Engineer: The target is a RinA family phage transcriptional regulator from Mitsuokella.

Target sequence: MQEIMTVDSMKDYMRAAGQYAARIASLTQEIQELVGDVLPHYSGWHVSGARGRLGASAVESAVTLAEKQRSKAARLMQEVLRMRRELAFLDTLECWDWCNVVRLHYFYGLRWPEIARRVHRCESTCRRYEIEQLEMLCDAWNAAVRKQSGLARAAVVQ

Starting minibinder: MNEEYKKRYEEIQEDFEEKMKEKKKEKRKIKKEIKDIQEDFFDGKINWKEFSEKNDKALEKLNDLLGEGFDIIIEYIGNLAKLGKEIFEDE

Modelled complex:
Amino acid sequence: MQEIMTVDSMKDYMRAAGQYAARIASLTQEIQELVGDVLPHYSGWHVSGARGRLGASAVESAVTLAEKQRSKAARLMQEVLRMRRELAFLDTLECWDWCNVVRLHYFYGLRWPEIARRVHRCESTCRRYEIEQLEMLCDAWNAAVRKQSGLARAAVVQ
Amino acid sequence: MNEEYKKRYEEIQEDFEEKMKEKKKEKRKIKKEIKDIQEDFFDGKINWKEFSEKNDKALEKLNDLLGEGFDIIIEYIGNLAKLGKEIFEDE
């Protein structure tokens, strides 16, 4: 069942998309920190290692840590991919250039005075632009749904 | 520990530190790449599909870098173990 997209529903979708974009950035940073944590932890570690008995146990411990951290990074990347599949509609947008207020507000997170300065309009005009851009996105959504529904009915007949 | 073994230990340390320093440089380049991709998306220079694809490639580079970092650590520990074994065998 395809839902009819309204401006209010599109606001909720764009809020969710902005939250997913922020989460992707956070996951990316978490992977960067994993790399940073690994790199400094071992520098200078075993000063006495050349005199002590470093054996298969030490090598095995390092391999186990590597597997654990690579498994964590793989899980984080799978979460990113899942989030992107939930936002698959955004892959179809070709009107992105003129949706500047939606980009600035929902994805960049700018407050309305900052948006107004950046686009050289007063705040009330920017909020009007937001509604107009959300309406364009609704039209694109509903057009894509009608096209997809037509393809699905054709496939079932065959 | 004789002077030859001390010198070999220092060479192992210097090799490890040099390799890790190079990986830290690679990490900084990828971090900048990710930041630049985000700014291009916010400025409208790329759409969501382009942003998603470029970010995925950068994340793959980070994952590869993590694996390379662990390979260097495992090699370092192995080199220390080999040297330690030789020291014990010389008594």

Analyst: All structures and binding outcomes here are computed, and none has been measured.

Engineer: True or false: the binder mutations Q13S and F70V would boost affinity.

Analyst: False; predicted affinity goes down. Binder Gln13 grazes target Gly44, and binder Phe70 rests against target Ala66. The mutant cannot be placed reliably, so the cause is unclear.

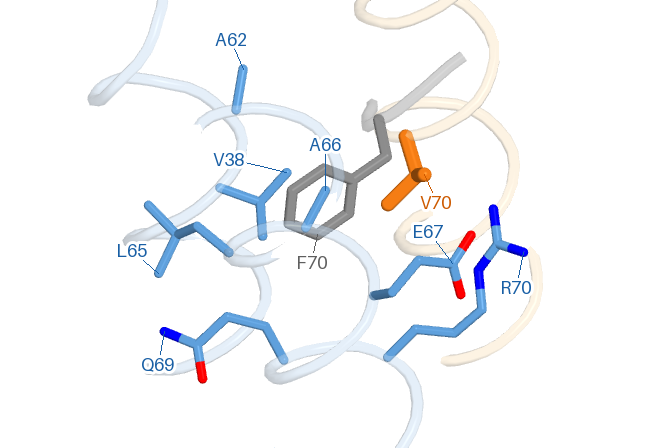
F70V near target Val38, Ala66 and Arg70, with the old side chain gray, the new one orange and target residues blue. These views use one predicted model apiece and draw its polar contacts as dashes; the text counts only contacts that most of the models share.

Engineer: Does the L59F mutant hold on more tightly?

Analyst: Seemingly not; its modelled grip loosens. Binder Leu59, in the second helix, meets target Thr28. A ring may be too bulky there, though no dependable pose confirms it.

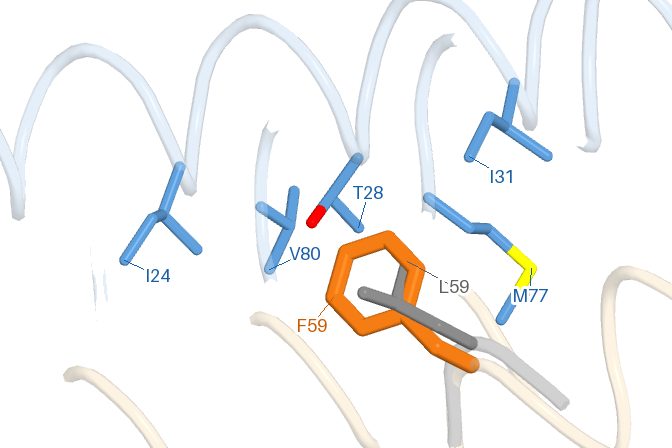
L59F laid onto the earlier pose, near target Thr28, Ile31 and Met77.

Engineer: Do D56E and N63D improve recognition of the target?

Analyst: No, predicted recognition worsens. Binder Asp56 forms a salt bridge with target Arg84, and binder Asn63 touches target Met77. The mutant's position is uncertain, and neither mutation can be blamed alone.

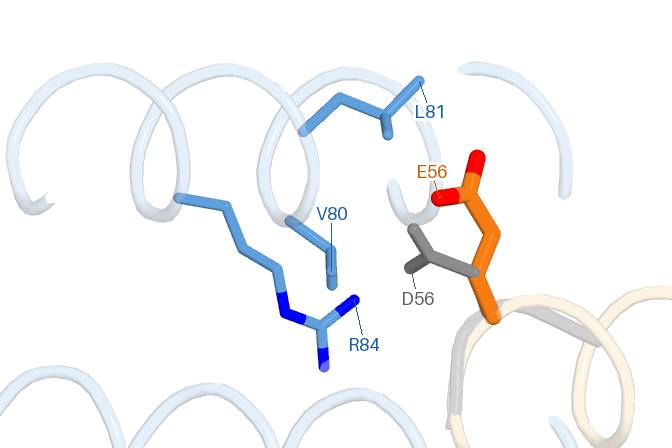
D56E laid onto the earlier pose, near target Val80, Leu81 and Arg84.

Engineer: Summarise the binding consequence of K24R with D56I.

Analyst: Enhanced predicted binding, and both are carried forward. Binder Arg24 keeps lysine's contact with target Leu39, adds His41 and hydrogen-bonds to the Pro40 backbone. Binder Ile56 trades the salt bridge for hydrophobic contact with target Leu81, while binder Glu53 takes over pairing with target Arg84. Either mutation could supply the gain.

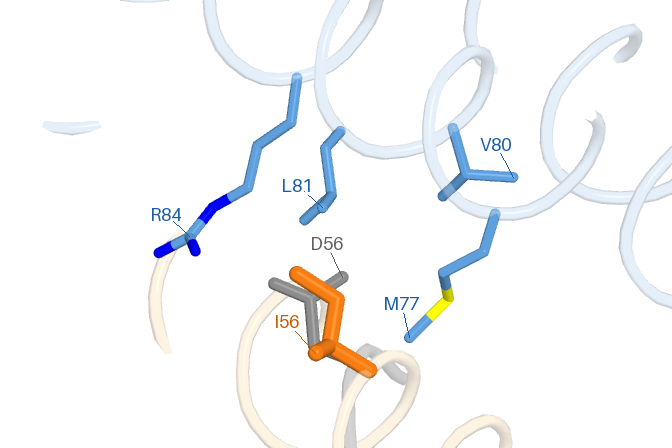
D56I near target Met77, Leu81 and Arg84.

Engineer: True or false: F42K would boost affinity over the best design so far.

Analyst: False; computed affinity stays about level, so binder Phe42 remains. Its ring touches target Leu104, Tyr108, Leu110 and Arg118. Lysine keeps the Tyr108 contact and backbone hydrogen bond, but brings positive charge near Arg118. The contacts don't explain why this costs so little.

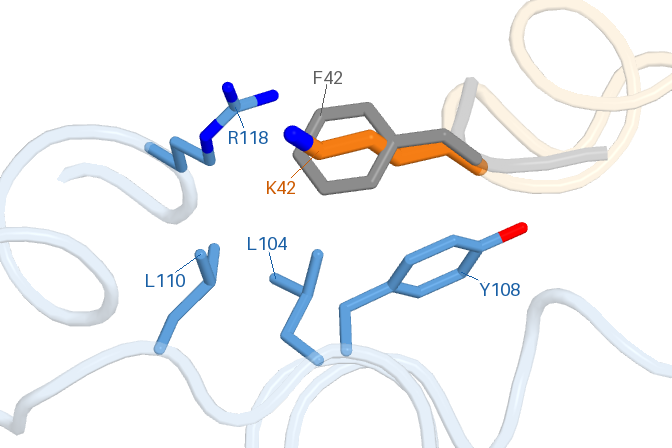
F42K near target Leu104, Tyr108 and Arg118.

Engineer: Does the F41Y mutant hold on more tightly?

Analyst: Seemingly not; its predicted grip loosens. Binder Phe41 nestles among target Trp96, Phe107 and Tyr108. Tyrosine hydrogen-bonds to Trp96 and reaches target Arg103 but leaves Phe107, while binder Asn47 loses hydrogen bonds to the target backbone. This aromatic patch may suit a ring without a hydroxyl.

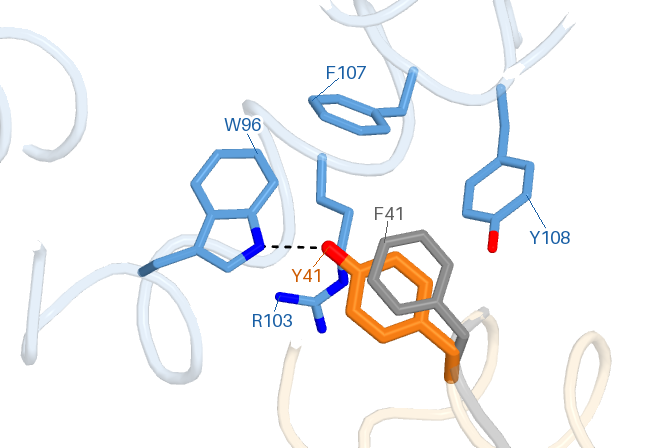
F41Y near target Trp96, Arg103, Phe107 and Tyr108.

Engineer: Do E10K and F70P improve recognition?

Analyst: Yes, modelled recognition improves, and both are kept. Binder position 10 has no lasting target contact either way. Binder Pro70 retains target Val38 and exchanges Leu65, Ala66 and Gln69 for Ala62. Elsewhere, binder Met20 gains target Pro40. Proline might adjust how the second helix lies, but its effect isn't isolated.

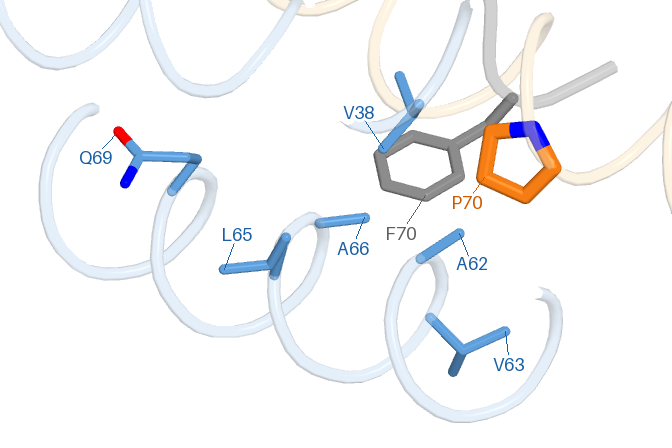
F70P near target Val38, Ala62 and Ala66.

Engineer: Summarise what K23V with N47R does to binding.

Analyst: Greatly reduced predicted binding. Binder Lys23 lies against target Leu39, while Asn47, in the binder's loop, skims target Leu93, Glu94 and Trp96. No trustworthy pose emerges to show which change hurts.

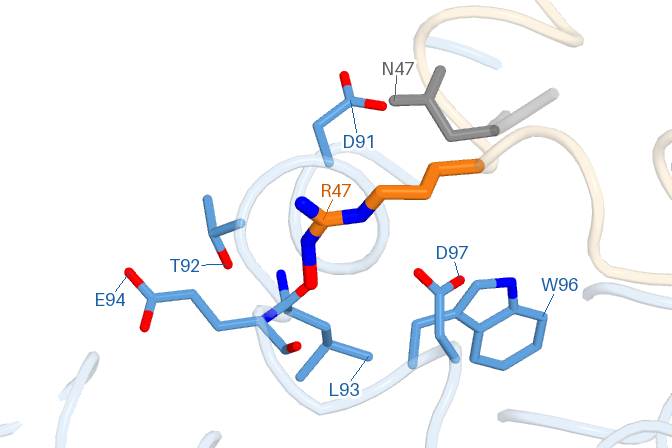
N47R near target Leu93, Glu94 and Trp96.

Engineer: True or false: L66H would boost affinity.

Analyst: False; predicted affinity falls sharply. Binder Leu66 contacts target Val35 and Gln69. A polar ring probably suits the greasy valine surface poorly, although the mutant's contacts are unresolved.

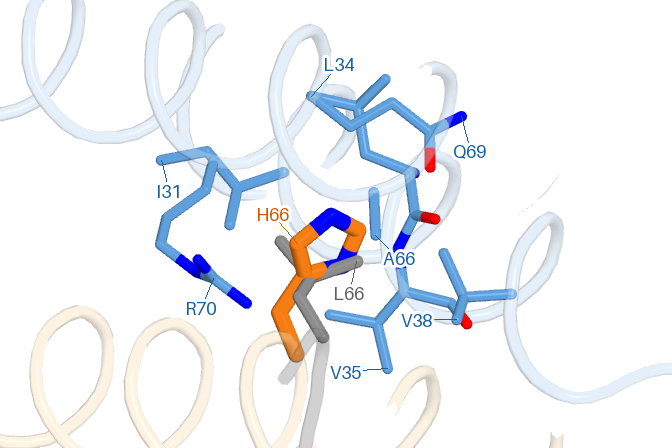
L66H near target Val35, Val38 and Gln69.

Engineer: Does the S52R mutant hold on more tightly?

Analyst: Seemingly not; its computed grip loosens greatly. Binder Ser52 only brushes target Arg84. Arginine gains a salt bridge with target Asp91 but presses against Arg84, so repulsion or crowding plausibly outweighs the new pairing.

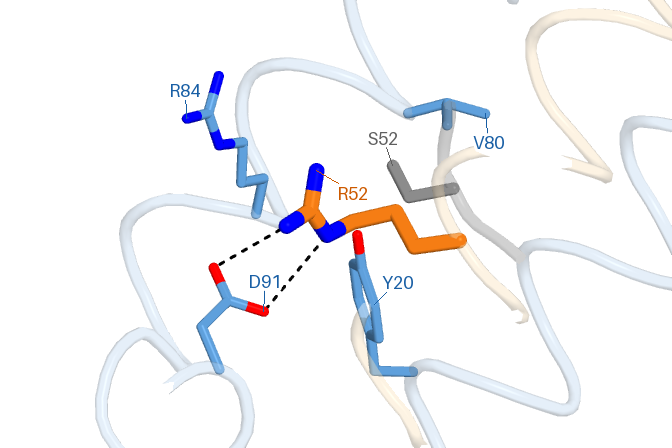
S52R near target Arg84 and Asp91.

Engineer: Do F41Y and L66I together improve recognition?

Analyst: No, predicted recognition worsens. Binder Ile66 keeps target Val35 and Gln69 and adds Val38 and Arg70. Binder Tyr41 swaps target Trp96 for Arg103. Since F41Y also loses alone, isoleucine may not be at fault.

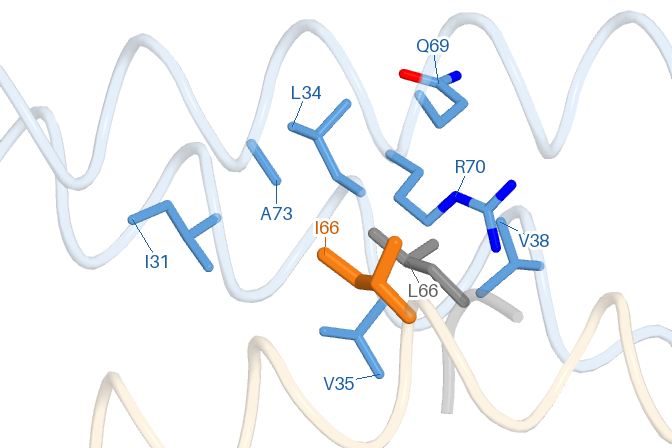
L66I near target Val35, Val38, Gln69 and Arg70.

Engineer: Summarise the binding consequence of G67N.

Analyst: Enhanced modelled binding, making this the best design so far. Binder Gly67 makes no persistent contact, whereas asparagine hydrogen-bonds to target Arg70, a likely source of the gain. Binder Asn55 also gains a hydrogen bond to target Thr28, and binder Leu59 reaches target Ile31.

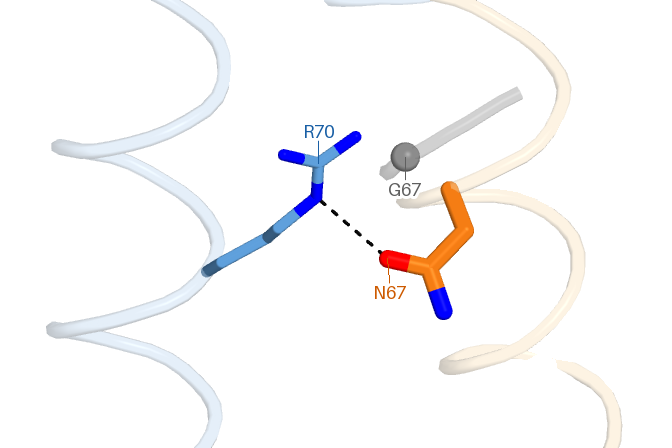
G67N near target Arg70.

Engineer: True or false: F41Y with N63Y would boost affinity.

Analyst: False; expected affinity drops steeply. Binder Tyr63 reaches target Ala73 and Ala74, where asparagine has no stable partner. Binder Tyr41, however, leaves target Trp96 and Phe107 for Arg103. That lost aromatic contact may contribute, but N63Y's share is unknown.

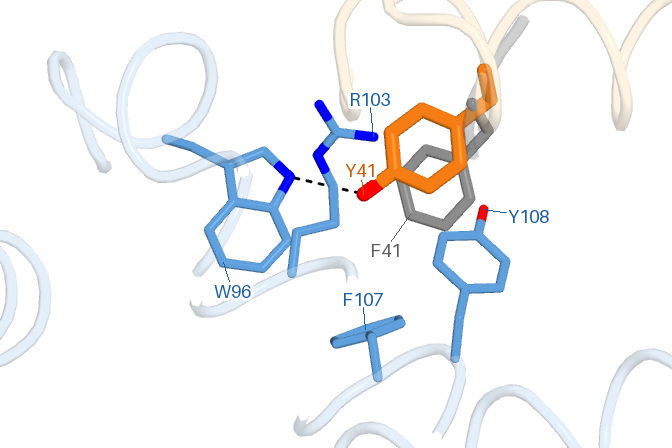
F41Y beside target Trp96, Arg103, Phe107 and Tyr108.

Engineer: Does the mutant with D43E and L59Y hold on more tightly?

Analyst: Seemingly not; its predicted grip is far looser. Binder Asp43 only grazes target Asp97 and Arg103, while binder Leu59 fits among target Thr28, Ile31, Met77 and Val80. As with L59F, no reliable pose emerges, hinting that rings crowd this site, though D43E could contribute.

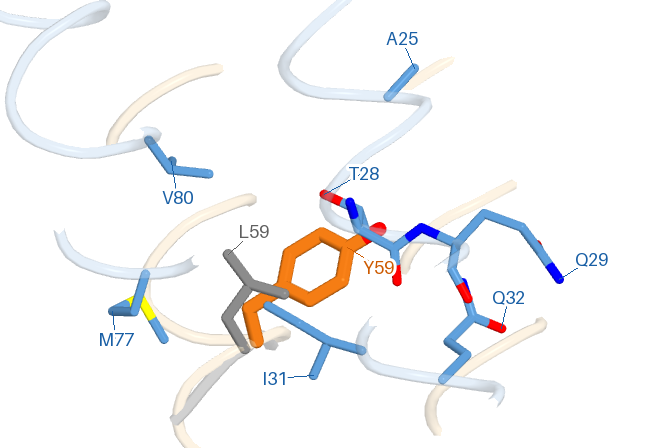
L59Y laid onto the earlier pose, near target Thr28, Ile31, Met77 and Val80.

Engineer: Do G44D and L80I improve recognition?

Analyst: Yes, computed recognition improves, and both are retained. Where glycine hardly meets the target, binder Asp44 forms a salt bridge with target Arg103 and touches Tyr108. Binder Ile80 finds hydrophobic partners in target Val47 and Leu54, which leucine doesn't steadily reach. Either could help, despite some lost contacts at binder Phe41 and Phe42.

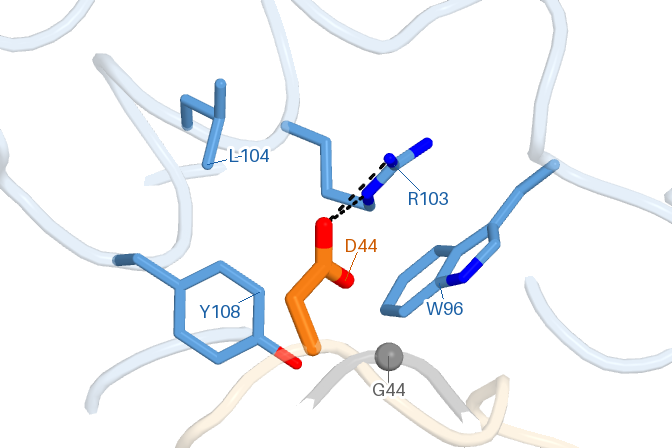
G44D near target Arg103 and Tyr108, with the old binder laid onto the new pose.

Engineer: Summarise what R24K with Q38N does to binding.

Analyst: Greatly reduced predicted binding. Binder Lys24 stays on target Leu39, bonding to its backbone, but loses arginine's hydrogen bonds to Pro40 and His41. Binder Asn38, shorter than glutamine, loses those to target Ala25 and Gln29. Both losses may matter.

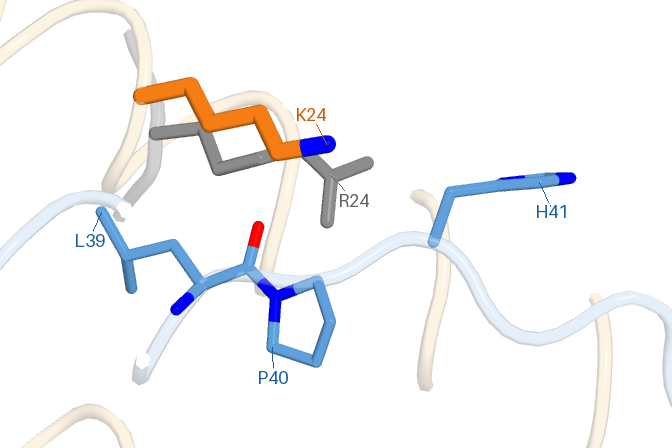
R24K near target Leu39, Pro40 and His41.

Engineer: True or false: Q38K with F88E would boost affinity.

Analyst: False; modelled affinity stays roughly level, and neither is kept. Binder Lys38 loses the backbone bond to target Ala25 but still touches it and bonds to Gln29, perhaps thanks to its length. Binder Glu88 gives up phenylalanine's contact with target Arg51.

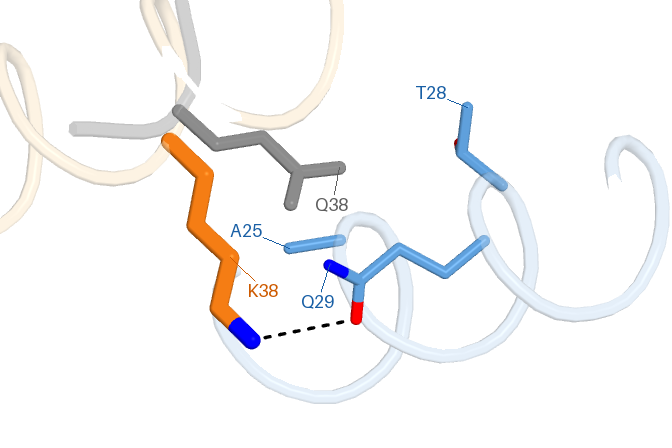
Q38K near target Ala25, Thr28 and Gln29.

Engineer: Does the mutant with F16Y and Y76M hold on more tightly?

Analyst: Seemingly not; its predicted grip stays similar, so neither is adopted. Binder Tyr16 keeps target Tyr42 and adds a hydrogen bond to the Pro40 backbone. Binder Met76 covers target Tyr42 and Trp45 as tyrosine does, which may explain the similarity.

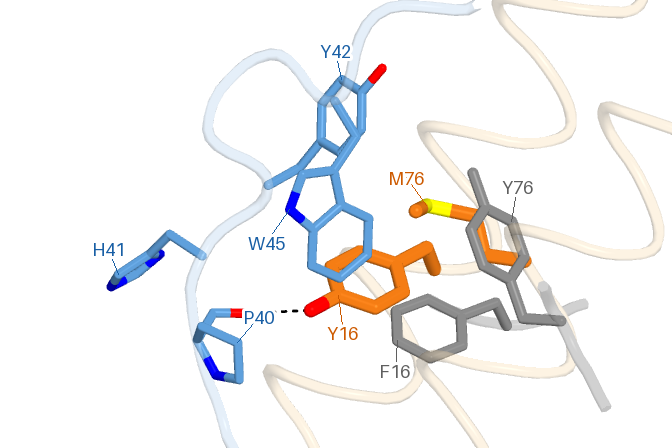
F16Y and Y76M near target Pro40, Tyr42 and Trp45.

Engineer: Which design is best overall?

Analyst: The one carrying E10K, K24R, G44D, D56I, G67N, F70P and L80I. It is predicted to bind far better than the start, with a confidently modelled interface.

Final sequence: MNEEYKKRYKEIQEDFEEKMKEKRKEKRKIKKEIKDIQEDFFDDKINWKEFSEKNIKALEKLNDLLNEGPDIIIEYIGNIAKLGKEIFEDE

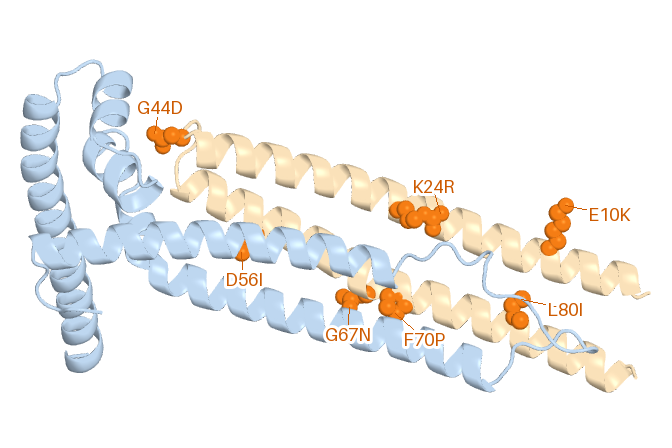
The final complex, with the target pale blue, the binder pale orange and side chains that differ from the start as orange spheres.

Engineer: What does this target want from a binder?

Analyst: The predictions favor a hydrophobic core: binder Phe41 and Trp48 around target Trp96, binder Leu59 against target Ile31, and binder Leu66 against target Val35. Around it, they favor polar side chains that reach a partner, most clearly binder Asn67 with target Arg70. The binder's Arg24, Asp44, Ile56, Pro70 and Ile80 are favored too, as is a long polar residue at 38, though that evidence comes from paired mutations.

On the binder, the predictions argue against tyrosine at 41, aromatic rings at 59, histidine at 66, and arginine at 52, where it faces the target's positively charged Arg84.